# Substitutions in a minibinder against 2-C-methyl-D-erythritol 4-phosphate cytidylyltransferase

The target was 2-C-methyl-D-erythritol 4-phosphate cytidylyltransferase from Mycobacteriaceae.

Target sequence: MNVTAILPLPADLDPRPEAVFTPVAGMSPLSRILEGLRPCAEVVVVTAWELMPSVRAALPDRAGEIAAGQGFSLKLVAAEPAAGRAQCVAAALAEIDRDAPVLLHDIEWPVVPPNLVDRIRDALTEGASAAWPTLPVTDSVKAVDAAGSVTATVDRAMLRSVQYPRGYAAGTLTTLLAEDTDGTFDDLALTLSAGLRPTLVEGDAEAVTVELPRDSGYLSAVLQSAQNPPGR

Starting binder sequence: SPEERLAGAMEYVRRVERLSDDVLAVYVELRGERMYFLVDLDEDGELFLFIERRGQPLRVLLEAARYIMRYADEVREAIREGARR

Here is the predicted structure of the unmutated complex.
């Protein structure tokens, strides 16, 4: 029911830290993520110690106001100096009950569709220990001809593109973190190597990854135009 | 190792890493893009590939996935051979 989102901001952010604080189409990537995570009861932004001043200064004035008005809270947590992704996730998990449902998000995914968050939360509520939003990657999906014939050919793709946010029980994520060896915390690889079969939920074509500032124009276009192709 | 033999058989594959008895990470460099696929063998013998897209063009991801799947039998055998140990 209530889910806590984790947004790690490690010391080696890519893109450069200032790019995630700079407005694109009126809102920074950070602010846009926080807005999209409003369906969560809580968002934990966890960042390497040396980034704390920049992150704190970049938080939107309305983030606390929005959280208070909608049962949403925002926490900013310091991880150690030079903390990588694994260390950031560990610092956030230290403040979360083992049985709590969490969403792991990523700063390179600035569009967070609210229906996507809902689908992941529902899977966790139904008992999933891991839930991944995926889109099948296919050569073609054929739709029915609008002139009157109902014919559909849907390729069953063995290839799935995994998006963010991703759902986990906090205890599951803690267990995966203990198996991380290089600090990158590749949660996909760790989940599969642990023998877990994640619940796959329908992804959303609007949940895109970007490299900022390079992709600012692309991000602006995505935000202004929402038409998703059928069958994607 | 089965992973090394698999990588050696596949021109665009730079490395194969075993993650578990049923899962390989297959690292591909194709058309100037580097990527890796999590390749999972299910109990019915079907391969599933998972990728987190990091800016690679969709056509290159599809080309790389099709390339891996042209060696599907070799991939299955490498997974199964390693699991027997």
């Amino acid at each position: 029911m209530n889910v806590t989102a984790i947004l790690p901001l490690p010391a080696d952010l890519d893109p450069r830290p200032e790019a995630v604080f700079t407005p694109v189409a009126g809102m920074s990537p950070l602010s846009r993520i926080l807005e999209g995570l409003r369906p969560c009861a809580e968002v934990v932004v966890v960042t390497a110690w040396e980034l704390m001043p920049s992150v704190r200064a970049a938080l939107p004035d309305r983030a606390g106001e929005i959280a208070a008005g909608q049962g949403f809270s925002l926490k900013l947590v310091a991880a150690e100096p030079a903390a990588g992704r694994a260390q950031c996730v560990a610092a956030a998990l230290a403040e979360i009950d083992r049985d709590a449902p969490v969403l792991l998000h990523d700063i390179e995914w600035p569009v967070v569709p609210p229906n996507l968050v809902d689908r992941i939360r529902d899977a966790l509520t139904e008992g999933a220990s891991a839930a991944w939003p995926t889109l099948p990657v296919t050569d073609s999906v054929k739709a029915v001809d609008a002139a009157g014939s109902v014919t559909a050919t849907v390729d069953r793709a063995m290839l799935r593109s995994v998006q963010y946010p991703r759902g986990y029980a906090a205890g599951t994520l803690t267990t995966l973190l203990a198996e991380d060896t290089d600090g990158t915390f590749d949660d996909l690889a760790l989940t599969l190597s642990a023998g877990l079969r994640p619940t796959l939920v329908e992804g959303d074509a609007e949940a895109v990854t970007v490299e900022l500032p390079r992709d600012s124009g692309y991000l602006s276009a995505v935000l202004q135009s929402a038409q998703n192709p059928p069958g994607r | 190792s089965p992973e090394e033999r698999l990588a050696g058989a596949m021109e665009y594959v730079r490395r194969v890493e075993r993650l578990s008895d049923d899962v390989l990470a297959v690292y591909v460099e194709l058309r100037g893009e580097r990527m890796y696929f999590l390749v999972d063998l299910d109990e019915d013998g079907e391969l599933f590939l998972f990728i987190e897209r990091r800016g690679q063009p969709l056509r290159v991801l599809l080309e790389a996935a099709r390339y891996i799947m042209r060696y599907a039998d070799e991939v299955r055998e490498a997974i199964r051979e390693g699991a027997r140990r």

All structures and binding outcomes here were computed, not measured.

## Y36->R

Y36, on the binder's third strand, hydrogen-bonded to D186 in a target loop. With arginine there, the variant far outperformed the starting design in silico.

R36 formed a salt bridge with D186, and pairing that carboxylate with a positive charge probably suited it better than a neutral hydroxyl did. This variant became the baseline, the design on which further substitutions were made.

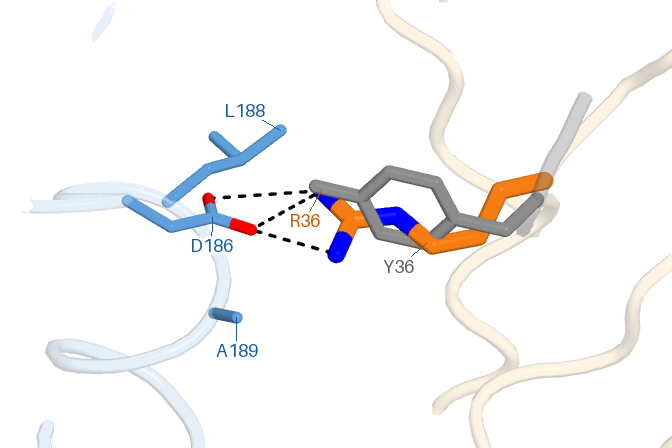
Y36->R beside target D186, L188 and A189, with the old side chain gray, the new one orange and target residues blue. Dashes in these pictures mark polar contacts in a single prediction; the description keeps to bonds found in a majority of the models.

## E52->I

Binder loop residue E52 made a salt bridge with target R166. The isoleucine variant underperformed the baseline in silico and was dropped.

I52 lay against target L188 instead. Elsewhere, binder L61 gained target V137, but binder I51 lost target S161 and binder R66 lost its bridge to target D139. The cost may have come from these losses together rather than from any one.

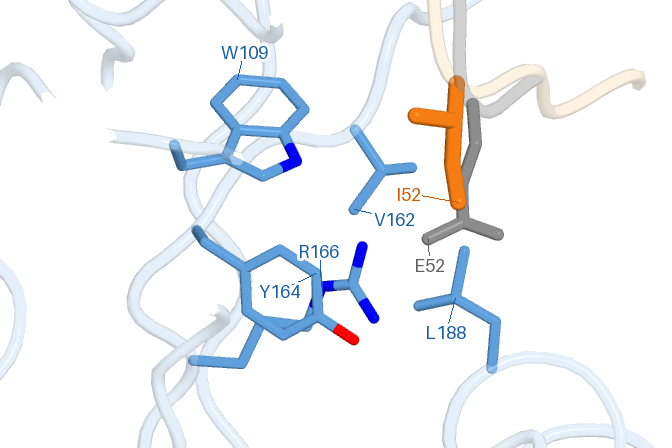
E52->I among target W109, V162, Y164, R166 and L188.

## L49->V and A65->L

L49, on the binder's fourth strand, paired its backbone with target M158 and R160. Its side chain met target L159, as did A65 from the binder's second helix. In silico the pair underperformed, leaving the baseline unchanged.

Both new residues kept those contacts, but binder L62 and R66 lost contacts at target T138 and D139. A bulkier residue at 65 may have nudged the helix, though the two effects were not separated.

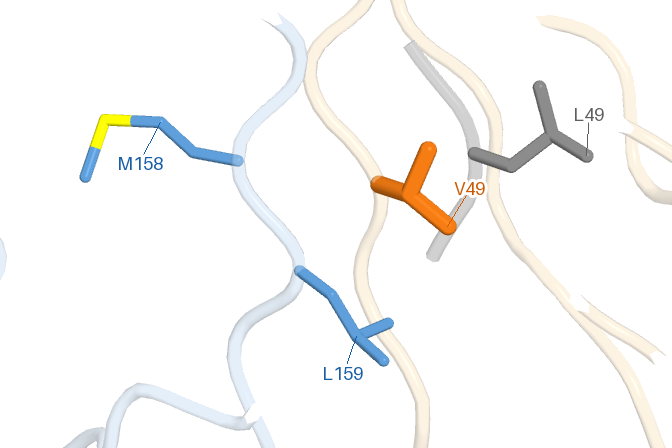
L49->V beside target M158 and L159.

## L49->A

This substitution trimmed binder L49, which rested on target L159, to a methyl group. The variant roughly matched the baseline in silico and was not kept.

A49 retained the backbone hydrogen bonds, although both it and binder A65 lost L159. Binder F48 and F50 picked up target M158 and W132, respectively. Position 49 seemed to matter more for its backbone than for its side chain.

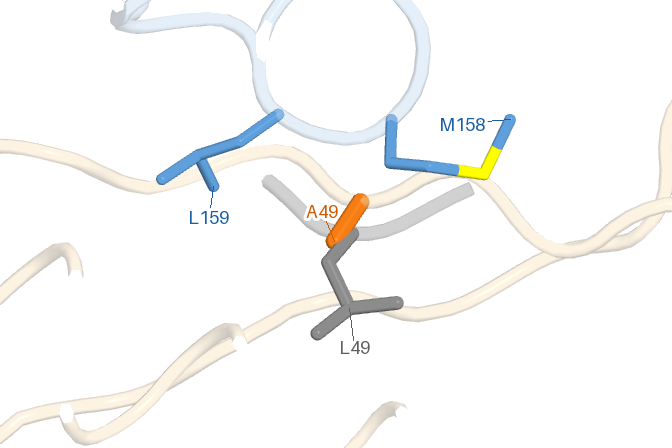
L49->A beside target M158 and L159.

## F50->E and L62->R

Binder F50 covered target R160, V162 and L200, while binder L62 sat against the target loop from V137 to D139. Making both charged gave a variant that underperformed in silico and was set aside.

E50 kept only V162. R62 kept V137 and hydrogen-bonded to its backbone, but left the rest of the loop. Lost nonpolar packing was a plausible cause, at either position or both.

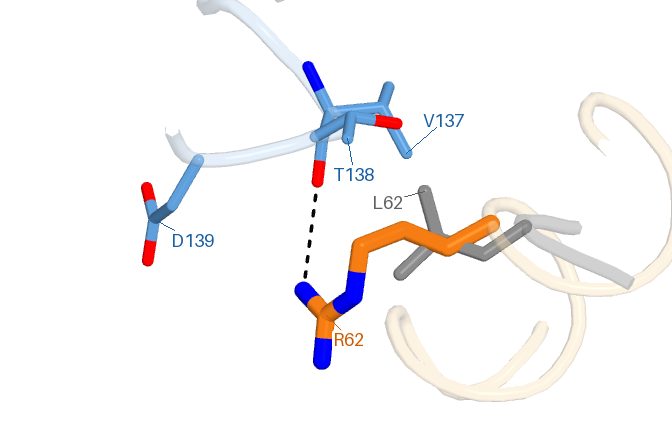
L62->R against target V137, T138 and D139.

## L49->E and R54->P

Binder L49 paired with the target backbone and touched target L159. Binder R54, in a loop, made a salt bridge to target E108 and a hydrogen bond to target T209. This variant underperformed by a wide margin in silico and was discarded.

The binder shifted on the target. E49 held only its backbone bond to target R160, P54 merely grazed T209, and binder F50 and I51 both lost contacts. A carboxylate beside nonpolar L159, the loss of the arginine's partners, or a proline-stiffened loop could each have contributed.

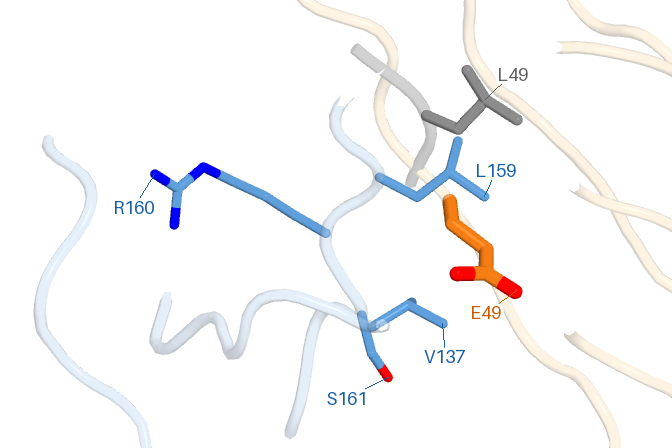
L49->E near target V137, L159, R160 and S161, with the old binder superimposed on the new pose.

## A65->P

Binder A65 pointed from the second helix onto target L159. Proline underperformed alanine in silico, so the baseline stood.

P65 hardly reached L159, and binder F50, I51 and L62 each shed a contact, although binder F48 made new ones. Proline lacks the amide hydrogen that a helix uses, so local distortion was a likely explanation.

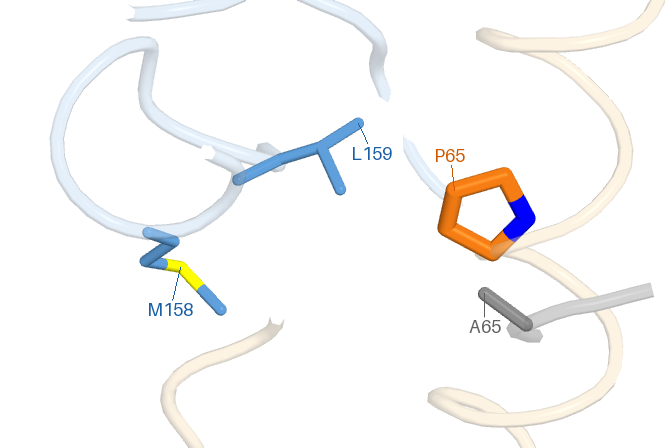
A65->P beside target M158 and L159.

## I51->V and Y67->E

Binder I51 paired its backbone with target R160 and V162 and leaned on target L159 and S161. Y67, on the binder's second helix, had no consistent target contact. The variant came out about level with the baseline in silico, and neither substitution was retained.

V51 preserved all of the isoleucine's contacts, and E67 stayed off the interface. Valine is also β-branched and comfortable in a strand, which probably let it do the same job.

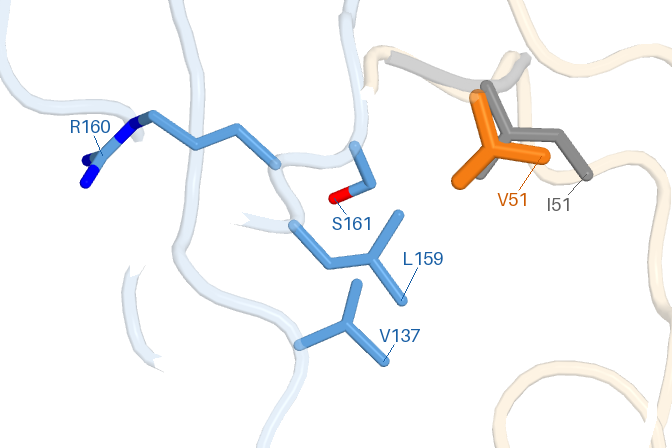
I51->V among target V137, L159, R160 and S161.

## S20->A and I51->R

S20, on the binder's first strand, only brushed target L192 and S193, whereas binder I51 sat against target L159 and S161. Together these substitutions heavily underperformed in silico and were dropped.

A20 remained marginal. R51 kept the backbone pairing but lost the side-chain packing. A long, charged residue in place of a compact nonpolar one was the likelier cause, although it was not tested alone.

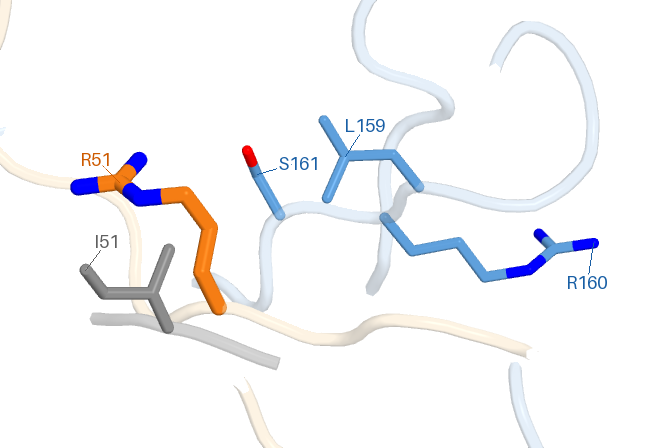
I51->R beside target L159, R160 and S161.

## R66->K

From the binder's second helix, R66 formed a salt bridge with target D139. Lysine performed about as well in silico, and the baseline kept arginine.

K66 made the same bridge, suggesting that either positive side chain could serve.

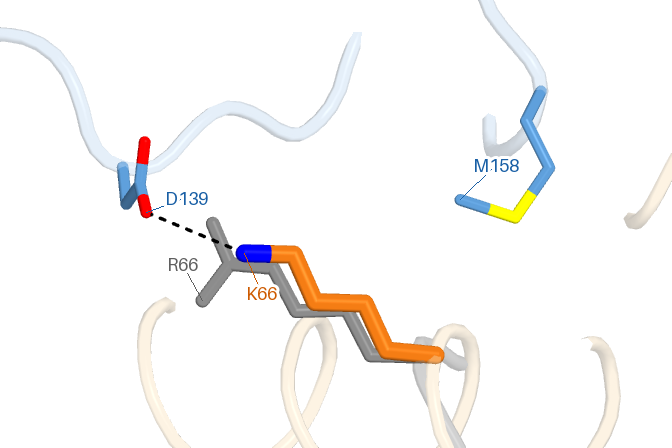
R66->K near target D139 and M158.

## D40->V and F48->W

In the baseline, D40 on the binder's third strand scarcely reached target R197, and F48 on its fourth skimmed target A157 and M158. The double substitution outperformed the baseline in silico and replaced it.

V40 settled against target L192 and R197, and W48 against M158. Fuller nonpolar packing at one or both sites probably outweighed the loss of binder I51's contact with target S161 and binder R66's bridge to target D139.

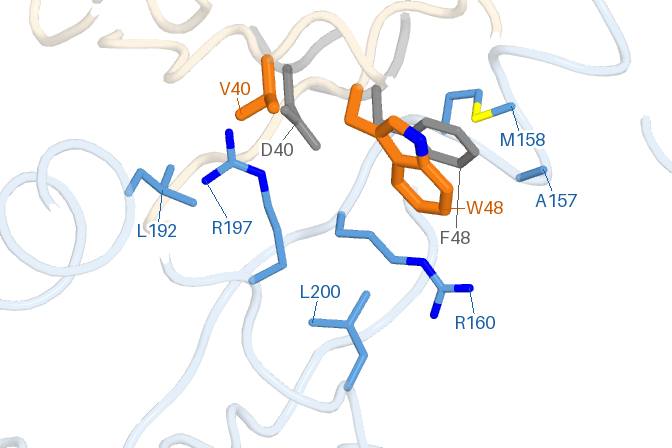
F48->W and D40->V with target A157, M158, R160, L192, R197 and L200.

## L47->R

L47, on the binder's fourth strand, made only glancing contact with target M158. In silico, arginine underperformed the new baseline and was not carried forward.

Both R47 and binder M69 gained contact with target A157, so the contacts did not explain the decline.

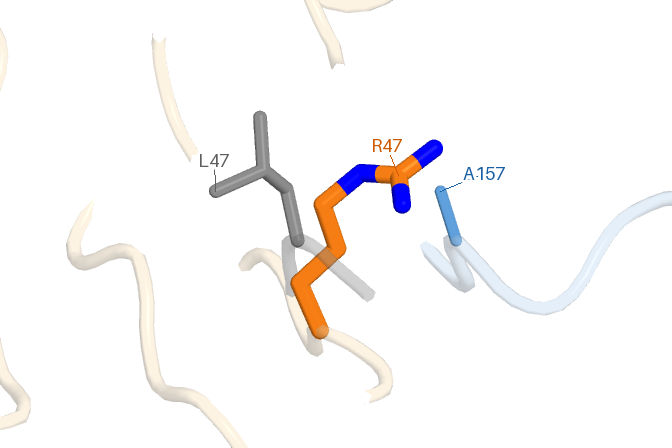
L47->R beside target A157.

## V23->A and L61->V

V23, on the binder's second strand, rested on target L192. L61, on its second helix, lay just within reach of target V137 and L159. With both shortened, the variant outperformed the baseline in silico and took its place.

A23 still met L192, and V61 stayed peripheral. Binder L19 now reached L192 too, and binder F50 gained target T134. Smaller side chains may have let their neighbors sit closer, but neither substitution could be credited alone.

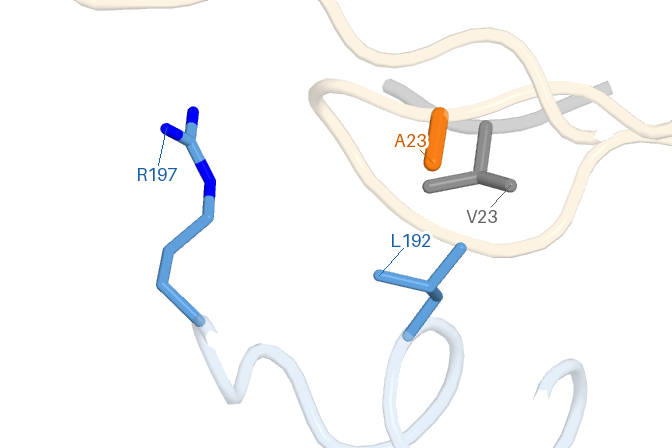
V23->A beside target L192 and R197.

## F50->Q

The ring of binder F50 now spanned target T134, R160, V162 and L200. Glutamine underperformed it in silico, and phenylalanine stayed.

Q50 only brushed target W132, R160 and V162, and binder V40 lost target R197. This single substitution suggested that the patch favored a broad nonpolar face, consistent with the earlier variant containing F50->E.

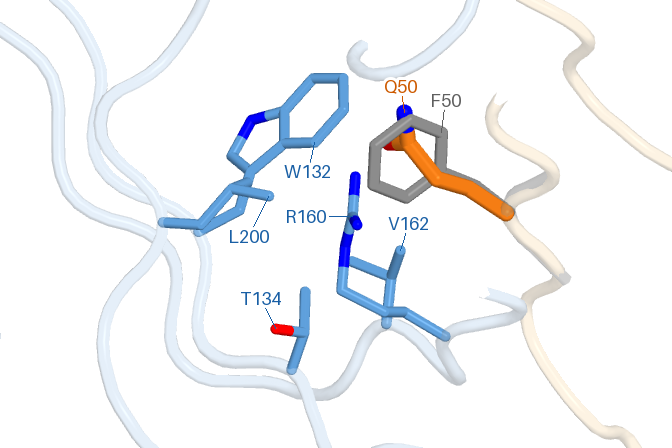
F50->Q among target W132, T134, R160, V162 and L200.

## L49->W and E52->V

Binder L49 touched target L159 alongside its backbone pairing, and binder E52 bridged to target R166. The variant was roughly on a par with the baseline in silico and was not adopted.

W49 kept the leucine's contacts, while binder A65 lost L159. V52 gave up the bridge for faint contacts. Either that bridge was dispensable here or tryptophan compensated, so its loss alone need not explain E52->I.

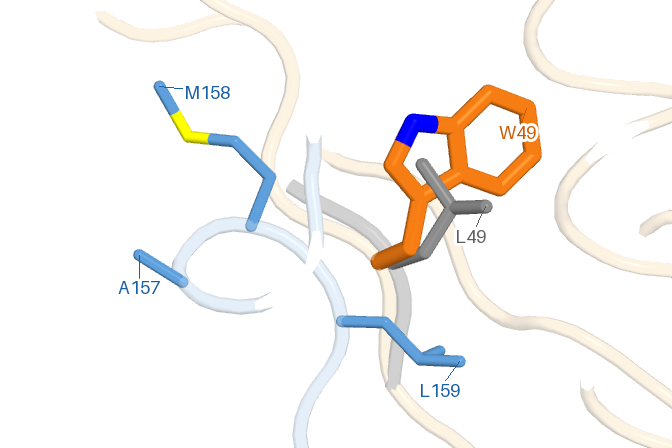
L49->W beside target A157, M158 and L159.

## The design with V23->A, Y36->R, D40->V, F48->W and L61->V

The best design carried these five substitutions. It far outperformed the start in silico, and its interface was predicted with confidence.

Final binder sequence: SPEERLAGAMEYVRRVERLSDDALAVYVELRGERMRFLVVLDEDGELWLFIERRGQPLRVVLEAARYIMRYADEVREAIREGARR

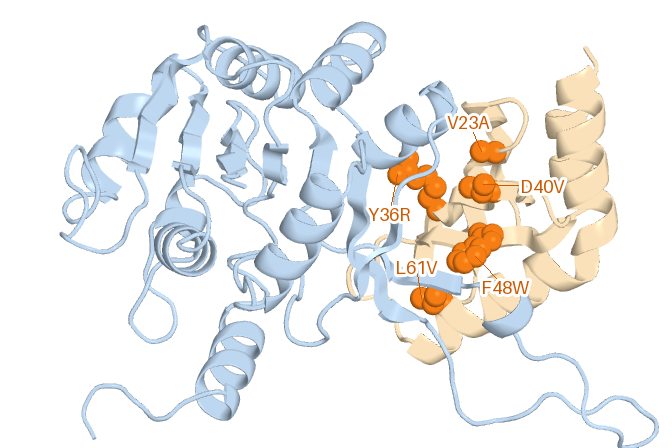
The final complex, with the target pale blue, the binder pale orange and side chains that differ from the start as orange spheres.

## What the predictions favored

The modelled interface centered on strand pairing, with the backbones of binder L49 and I51 bonded to target M158, R160 and V162. On that binder strand, the predictions favored phenylalanine at 50 and a β-branched nonpolar residue at 51, while 49 accommodated alanine and, in a double substitution, tryptophan.

Nonpolar packing flanked the strand. Binder L19, A23, L38 and V40 gathered around target L192, binder F37 and A65 met target L159, binder W48 covered target M158, and binder L58 and L62 met target V137.

Among the charge pairs, binder R36 opposite target D186 gave the clearest predicted gain. Binder position 66 accepted arginine or lysine opposite target D139, and binder D22, E52 and R54 paired with target R197, R166 and E108, respectively.

The predictions argued against glutamine at binder position 50, proline at 65, arginine at 47 and isoleucine at 52. Charged residues at 49, 50, 51 or 62 and proline at 54 also looked worth avoiding, though that evidence came only from paired substitutions.